# Mutating a minibinder against a type III secretion system chaperone

The target is a type III secretion system chaperone from Pseudomonadota.

Target sequence: MNANLATRYGALNKILESLGMTLSDTEQCAGEGGYRIDFEKNFTIELQHLGGSDCRVSARIFSLGKSLQVQENQIKLALALFGELKNDMPDGVSTAISNHDNCLRLCVEIVSENKDIIMSQFQDFVHVAFAYKQTYFQHKGMT

Starting binder: ELSLEEYLEEKAAQVEDPDERRIIEILLEFAREFGGPNAERAAASLARAVVDFLERNRRRRRRRRRR

Folding the sequences together gives this model.
Amino acid sequence: MNANLATRYGALNKILESLGMTLSDTEQCAGEGGYRIDFEKNFTIELQHLGGSDCRVSARIFSLGKSLQVQENQIKLALALFGELKNDMPDGVSTAISNHDNCLRLCVEIVSENKDIIMSQFQDFVHVAFAYKQTYFQHKGMT
Amino acid sequence: ELSLEEYLEEKAAQVEDPDERRIIEILLEFAREFGGPNAERAAASLARAVVDFLERNRRRRRRRRRR
Repeated sequence: MNANLATRYGALNKILESLGMTLSDTEQCAGEGGYRIDFEKNFTIELQHLGGSDCRVSARIFSLGKSLQVQENQIKLALALFGELKNDMPDGVSTAISNHDNCLRLCVEIVSENKDIIMSQFQDFVHVAFAYKQTYFQHKGMT
Repeated sequence: ELSLEEYLEEKAAQVEDPDERRIIEILLEFAREFGGPNAERAAASLARAVVDFLERNRRRRRRRRRR
């Protein structure tokens, strides 16, 4: 393990260590300094170092369809889910739609140096992101 | 300085495609009804992300579509 990389990656490194993972256990996105963790049930968390100790944590939810009609239905459902999960939504959650894959992601930025705070924020985010994705596909499956 | 509601109203007025305008109007309807501070902020960022996505894809569709 490269000790300089572990020292330089602040919250990202602390998350990996807490999960019992090494850099070789995760898939690194070439040229982006990002790491991917694949959980069961097709749930993927992406970690991106932002500089200093800061880390962006992202959860892939769904890819937007090709037609405006499909996109409209997907967006209606995505909006409704924020209402359903409002009592569980952590502070600082945002949504992004990535250019390269048109994938809607939930994101949070962890800006702490305290391991306990980092892991609490990470766990709260992962919990709500998993619930969001599972609920999305449950509702979509019913249509 | 535009609120999310004002921003979405301006974007809806600029859009020629009625299907794109309908998506923006759906976002606007939700923007008028939101409560809950954390979920409201996350949904507002979704609304802005969707507008950015529609604008990017409109340019790509115009480039590929001749008429």

Every structure and every verdict on binding here comes from computation, not from experiment.

## A39D/L46K

Problem: What happens when A39D/L46K puts two charges into the binder's third helix?

Solution: The variant is expected to be a much weaker binder. In the starting design, A39 touches target K86, and L46 nestles among target A78, L79, F82 and T95. The variant cannot be placed reliably on the target. Burying lysine in that largely nonpolar patch is a likely cause, but the pair cannot separate the two effects.

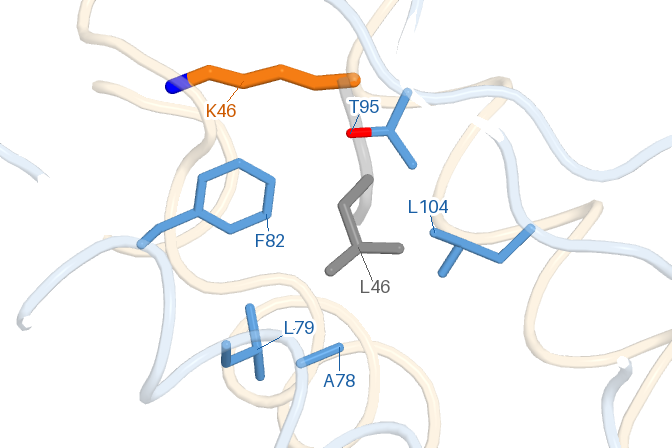
L46K, overlaid on the earlier design's pose, is shown near target A78, L79, F82 and T95, with the old side chain gray, the new one orange and target residues blue. Each close-up shows one of several predicted models, with close polar atoms joined by dashes; some don't hold up in repeat predictions, and the text doesn't count them.

## L46K

Problem: How does the starting design fare with L46K alone?

Solution: It ranks far worse, again with no dependable binding pose. The lysine is therefore enough to do the damage, probably because its charge gives up water and finds no partner among target A78, L79 and F82.

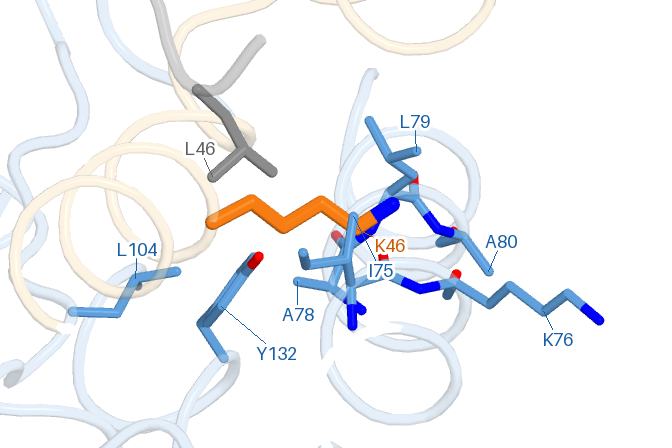
L46K is overlaid on the earlier design's pose near target I75, A78, L79 and L104.

## F53G

Problem: What follows when F53G removes a side chain from the third helix?

Solution: The mutation is expected to reduce affinity. Binder F53 lies against target L64, Q71, I97 and N102, and with glycine the placement becomes uncertain. Glycine offers those residues no side chain and may also loosen the helix.

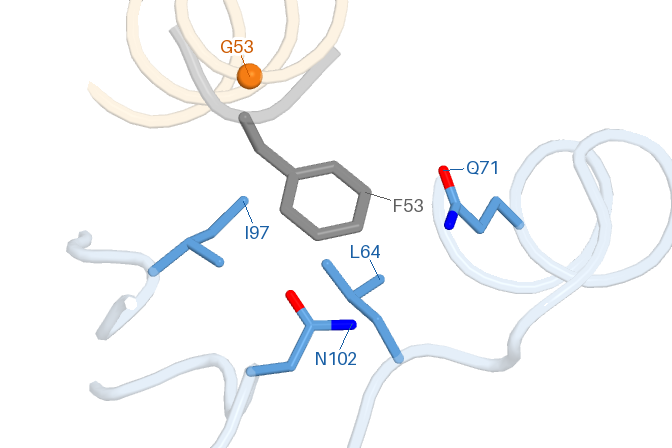
F53G is shown with target L64, Q71, I97 and N102.

## A42L

Problem: What does A42L, a larger nonpolar residue in the third helix, do?

Solution: It is expected to enhance affinity, and the variant becomes the running best. Alanine touches target F82 and V93 and makes a backbone hydrogen bond to T95. Leucine loses that bond but reaches M89 and S94 as well, plausibly filling spare room on a greasy surface.

Elsewhere, binder F34, A49 and R61 pick up target G83, A96 and L68 respectively, while binder N38 stops resting against target M89, P90 and D91.

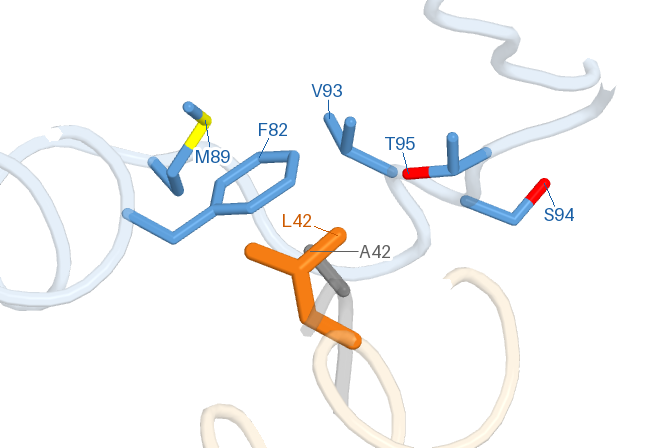
A42L is shown with target F82, M89, V93, S94 and T95.

## D17E/E20W

Problem: How does D17E/E20W, in a binder loop and the second helix, compare with the running best?

Solution: The pair is predicted to be very harmful. Binder D17 only grazes target L68, while E20 lies against it, and the variant has no trustworthy pose. Tryptophan may be too bulky here, though neither mutation can be blamed alone.

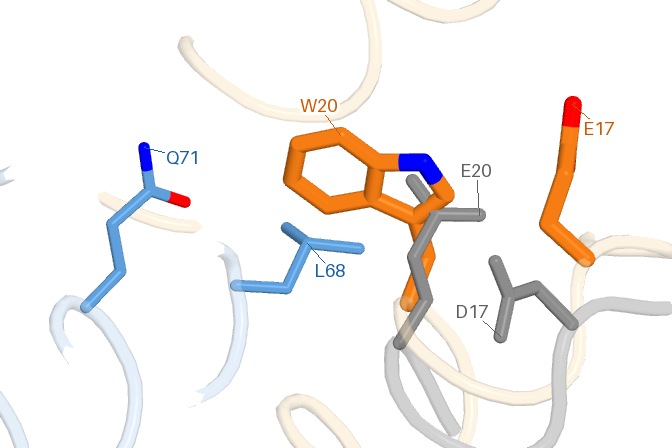
D17E/E20W is shown with target L68 and Q71.

## R61V

Problem: What is the effect of R61V, late in the third helix?

Solution: The variant ranks worse. Arginine reaches target L68, whereas valine makes no lasting contact, and binder F34 also leaves target G83. Valine's short, branched side chain may lack the reach, and it is less at home in a helix.

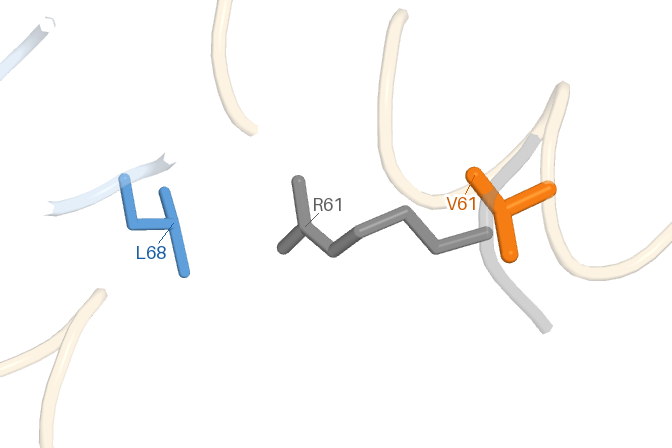
R61V is shown with target L68.

## R22Y/F53W

Problem: What comes of R22Y/F53W, which changes both the second and third helices?

Solution: Together the mutations are expected to hurt. Binder R22 forms a salt bridge with target E72, and tyrosine trades it for a hydrogen bond while also touching L68. W53 keeps the phenylalanine's neighbors and adds a hydrogen bond to target N102.

Binder I23 also shifts from target E72 to L68. Either the lost charge pairing or the larger ring could be responsible.

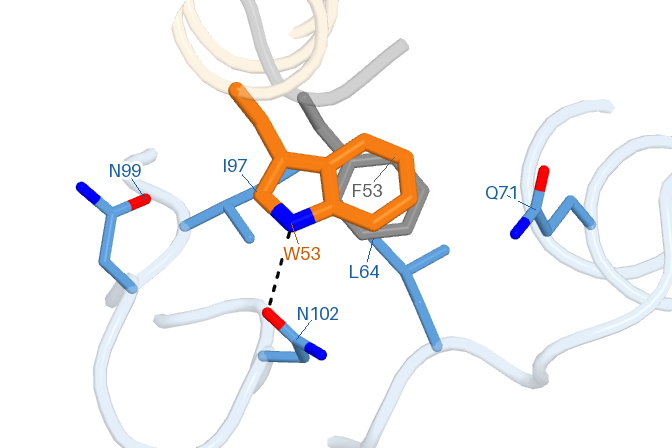
F53W is shown with target L64, Q71, I97, N99 and N102.

## V50F/R61M

Problem: How does the third helix respond to V50F/R61M?

Solution: The variant is expected to be a far weaker binder. V50 touches target I75, and phenylalanine extends to L64, Q71 and I97 too. M61 fails to hold the arginine's contact with target L68.

Meanwhile, binder D19, R22 and L27 lose their packing with target L68, E72 and L79 respectively. The new ring may wedge the second helix away, although its effect is not separated from that of R61M.

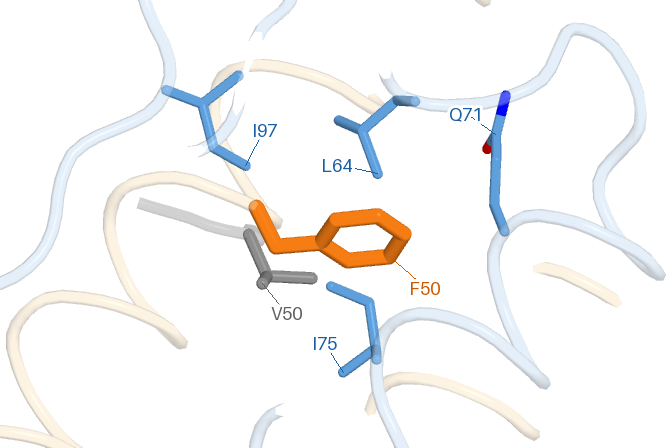
V50F is shown with target L64, Q71, I75 and I97.

## E20I

Problem: What happens when E20I swaps a charge in the second helix for a nonpolar side chain?

Solution: It is predicted to be very harmful. Both glutamate and isoleucine lie against target L68, so the contacts do not explain the result. A nonpolar neighbor is no guarantee that a nonpolar replacement will suit.

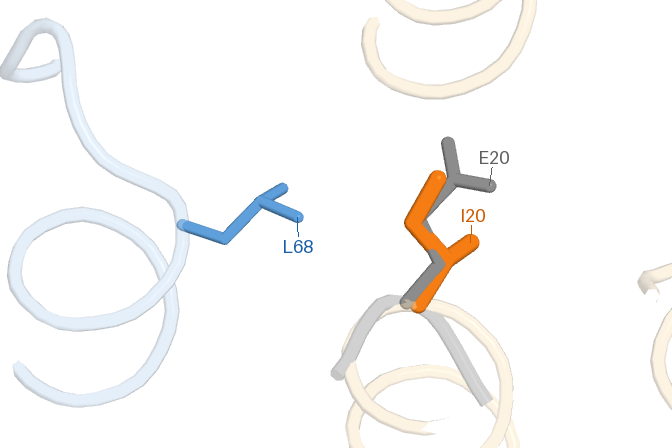
E20I is shown with target L68.

## I26M

Problem: What does the more flexible side chain of I26M do in the second helix?

Solution: The mutation is predicted to be harmless, ranking about level with the running best, and is not kept. Isoleucine touches target E72 and K76, and methionine adds I75 and L79, while binder L42 loses target S94. The cost of ordering a flexible chain may offset its wider reach.

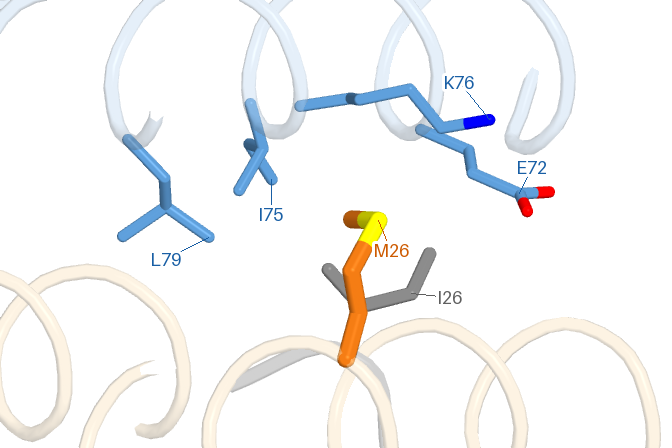
I26M is shown with target E72, I75, K76 and L79.

## I23R

Problem: How does the second helix take I23R?

Solution: This mutation is expected to reduce affinity sharply. Binder I23 sits against target Q71 and E72, and with arginine no convincing pose emerges. Although E72 offers an opposite charge, the position seems to need a compact nonpolar side chain.

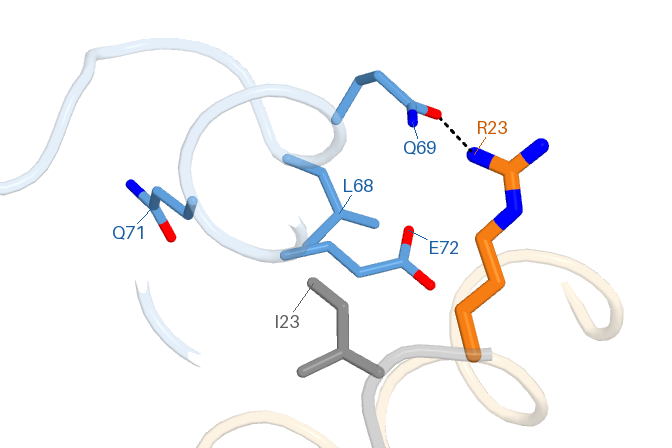
I23R is shown with target L68, Q69, Q71 and E72.

## R61K

Problem: What is the result of R61K, which exchanges one positive residue for another?

Solution: It is expected to hurt. Like valine and methionine, lysine does not maintain the arginine's contact with target L68. Charge alone seems insufficient, and arginine's length or flat tip may matter.

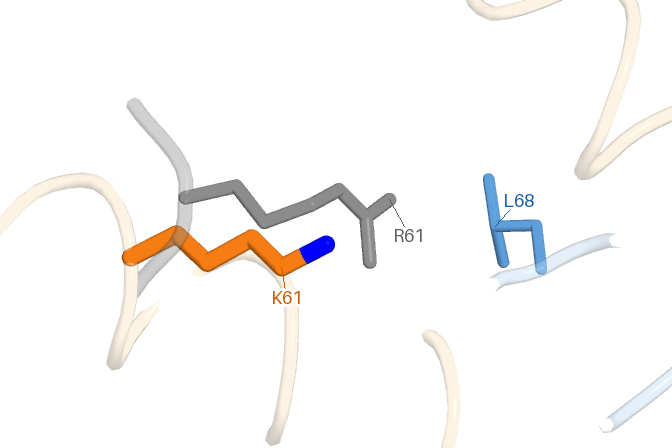
R61K is shown with target L68.

## R56Y

Problem: What does R56Y change by putting a ring into the third helix?

Solution: The variant ranks worse than the running best. Arginine both touches and hydrogen-bonds to N99 in a target loop, while tyrosine only touches it. Binder R41 gains target G92, but R61 loses target L68. The rigid ring probably cannot aim its hydroxyl as arginine aims its donors.

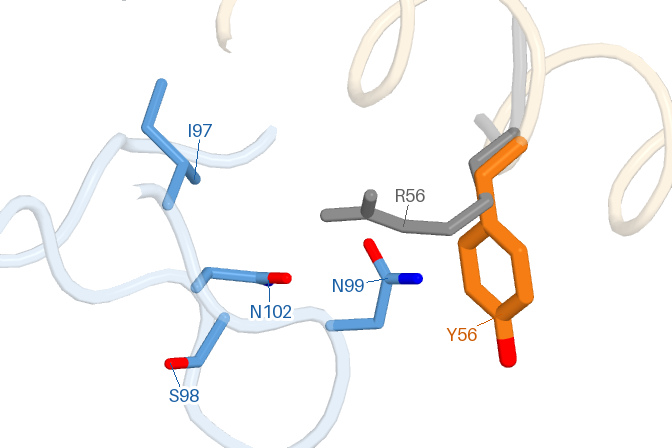
R56Y is shown with target I97, S98, N99 and N102.

## F53L

Problem: How does F53L, an aliphatic residue in place of an aromatic one, fare?

Solution: A much weaker binder is expected. Leucine retains target I97 but loses L64, Q71 and N102, and binder L27, F34 and R61 also lose contacts. The ring appears to span a gap that leucine cannot, though the contacts do not explain why the penalty is larger than it was for glycine.

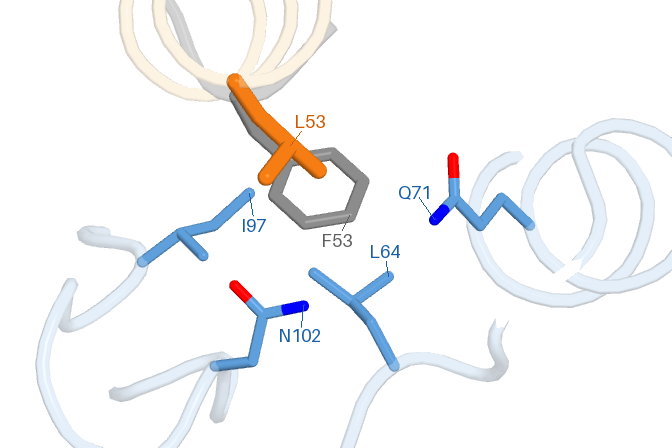
F53L is shown with target L64, Q71, I97 and N102.

## D19G/F30Y

Problem: What is the effect of D19G/F30Y, both in the second helix?

Solution: The pair is expected to help, and joins A42L in the running best. D19 rests against target L68, which glycine merely brushes, and Y30 touches target L79 just as phenylalanine does. These contacts do not explain the gain, and neither mutation can claim it alone.

Binder R61 also loses target L68, so that contact is not essential and may not be the whole story behind the results at position 61.

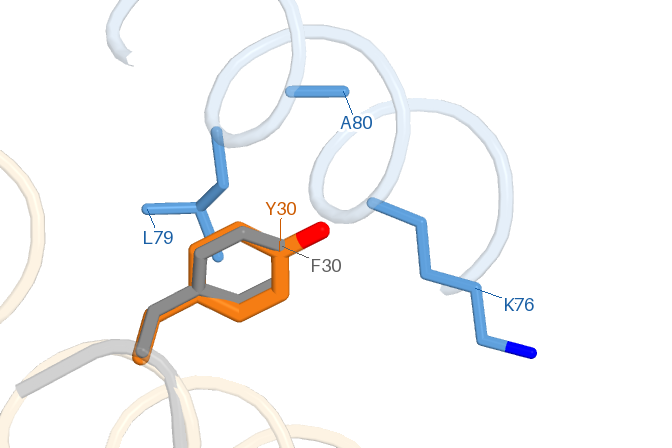
F30Y is shown with target K76, L79 and A80.

## I23S

Problem: What follows from I23S, a small polar residue in the second helix?

Solution: The variant ranks far worse. Isoleucine's fit against target Q71 and E72 gives way to an unreliable pose. With serine and arginine both faring badly, the shared loss of a branched, nonpolar side chain is the likely cause.

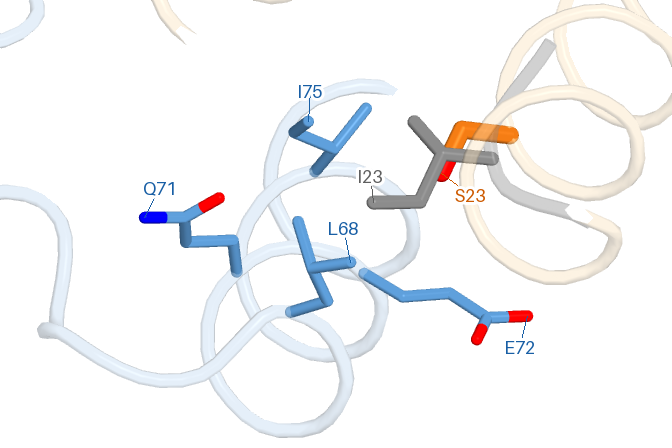
I23S is shown with target L68, Q71, E72 and I75.

## R56Q

Problem: How does R56Q, polar but uncharged, do in the third helix?

Solution: It is predicted to be harmful. Glutamine still touches target N99 but lacks the arginine's hydrogen bond, and binder R60 loses its own bond to N99. As with tyrosine, mere contact seems a poor substitute for a well-placed donor.

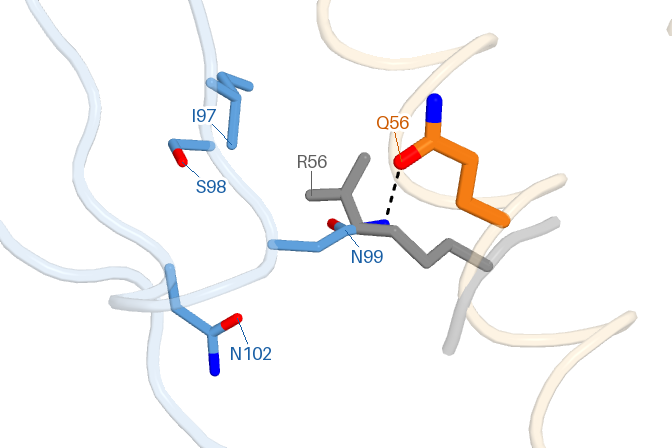
R56Q is shown with target I97, S98, N99 and N102.

## F53W

Problem: What does F53W do by itself to the running best?

Solution: The mutation is expected to reduce affinity. Tryptophan keeps target L64, Q71, I97 and N102 and adds a hydrogen bond to N102. However, binder E20 leaves target L68, and binder I23 slides from target Q71 and E72 to L68.

New contacts from binder N38 and A39 to target K86 do not make up the difference. The larger ring probably displaces the second helix, which could also account for part of the R22Y/F53W result.

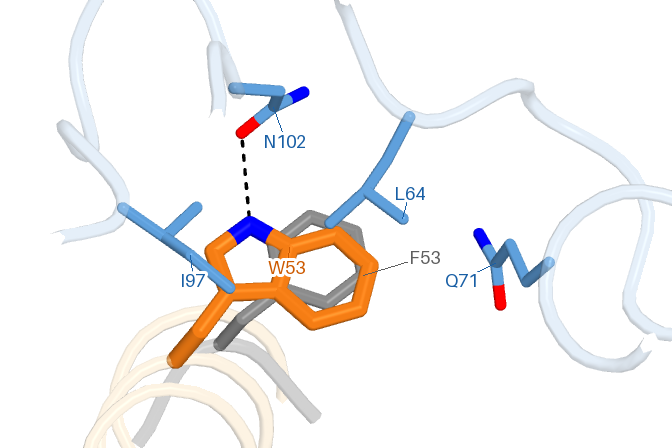
F53W is shown with target L64, Q71, I97 and N102.

## L46F

Problem: What happens when L46F sets an aromatic ring in the third helix?

Solution: It is predicted to be helpful, and is carried into the running best. Here leucine touches target L79, F82 and T95, with a backbone hydrogen bond to T95. Phenylalanine preserves all of this and extends to I75, A78 and L104, while binder I23 gains target I75.

The ring seems to fill a nonpolar pocket between a target helix and the neighboring strands, consistent with lysine's poor showing at this position.

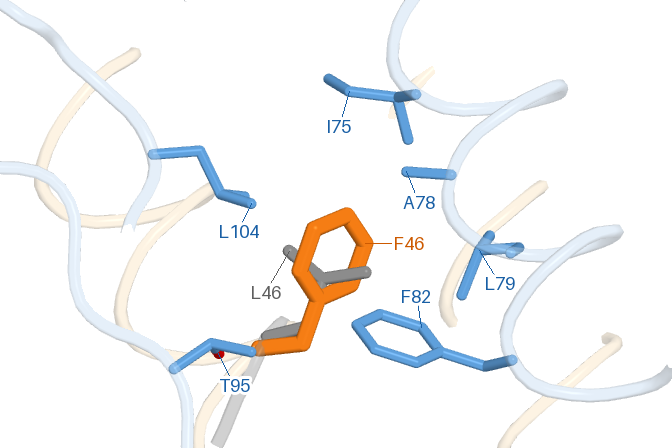
L46F is shown with target I75, A78, L79, F82, T95 and L104.

## The overall best

The best design carries D19G/F30Y/A42L/L46F. It ranks far better than the starting design, and its interface is predicted with confidence.

Final binder: ELSLEEYLEEKAAQVEDPGERRIIEILLEYAREFGGPNAERLAASFARAVVDFLERNRRRRRRRRRR

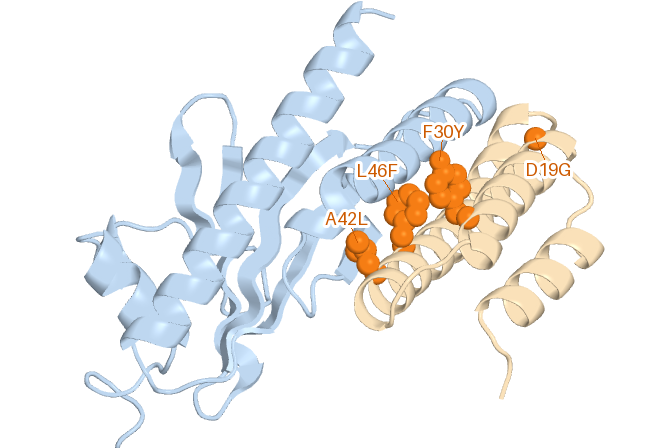
The whole final complex is shown with the target pale blue, the binder pale orange and the side chains that differ from the start as orange spheres.

## What this target wants from a binder

The predictions favor a nonpolar face on the binder's third helix, with each side chain sized to its site. Leucine at 42 covers target F82, M89 and V93, and phenylalanine at 46 fills the pocket lined by target I75, A78, L79, F82 and L104. At 53, phenylalanine spans target L64, Q71, I97 and N102 and outranks both smaller and larger replacements.

On the second helix, they favor isoleucine at 23 against target Q71, E72 and I75, and glutamate at 20 beside target L68. Position 26 accepts isoleucine or methionine, and G19 and Y30 are supported only as a pair.

Among the polar positions, arginine is preferred at 56, where it hydrogen-bonds to target N99 and N102, and at 61, for less certain reasons. The best design also retains the salt bridge from binder R22 to target E72 and hydrogen bonds from binder N38, S45 and F46 to the target's M89–T95 stretch, although their worth is not tested in isolation.

The predictions argue against lysine at 46, polar or charged residues at 23, isoleucine at 20 and replacements at 56 that give up the hydrogen bond. Bulky rings at 20 and 50 are suspect, though each appears only alongside another mutation. Added bulk is favored where the target has room for it, and disfavored where it appears to push the rest of the binder out of place.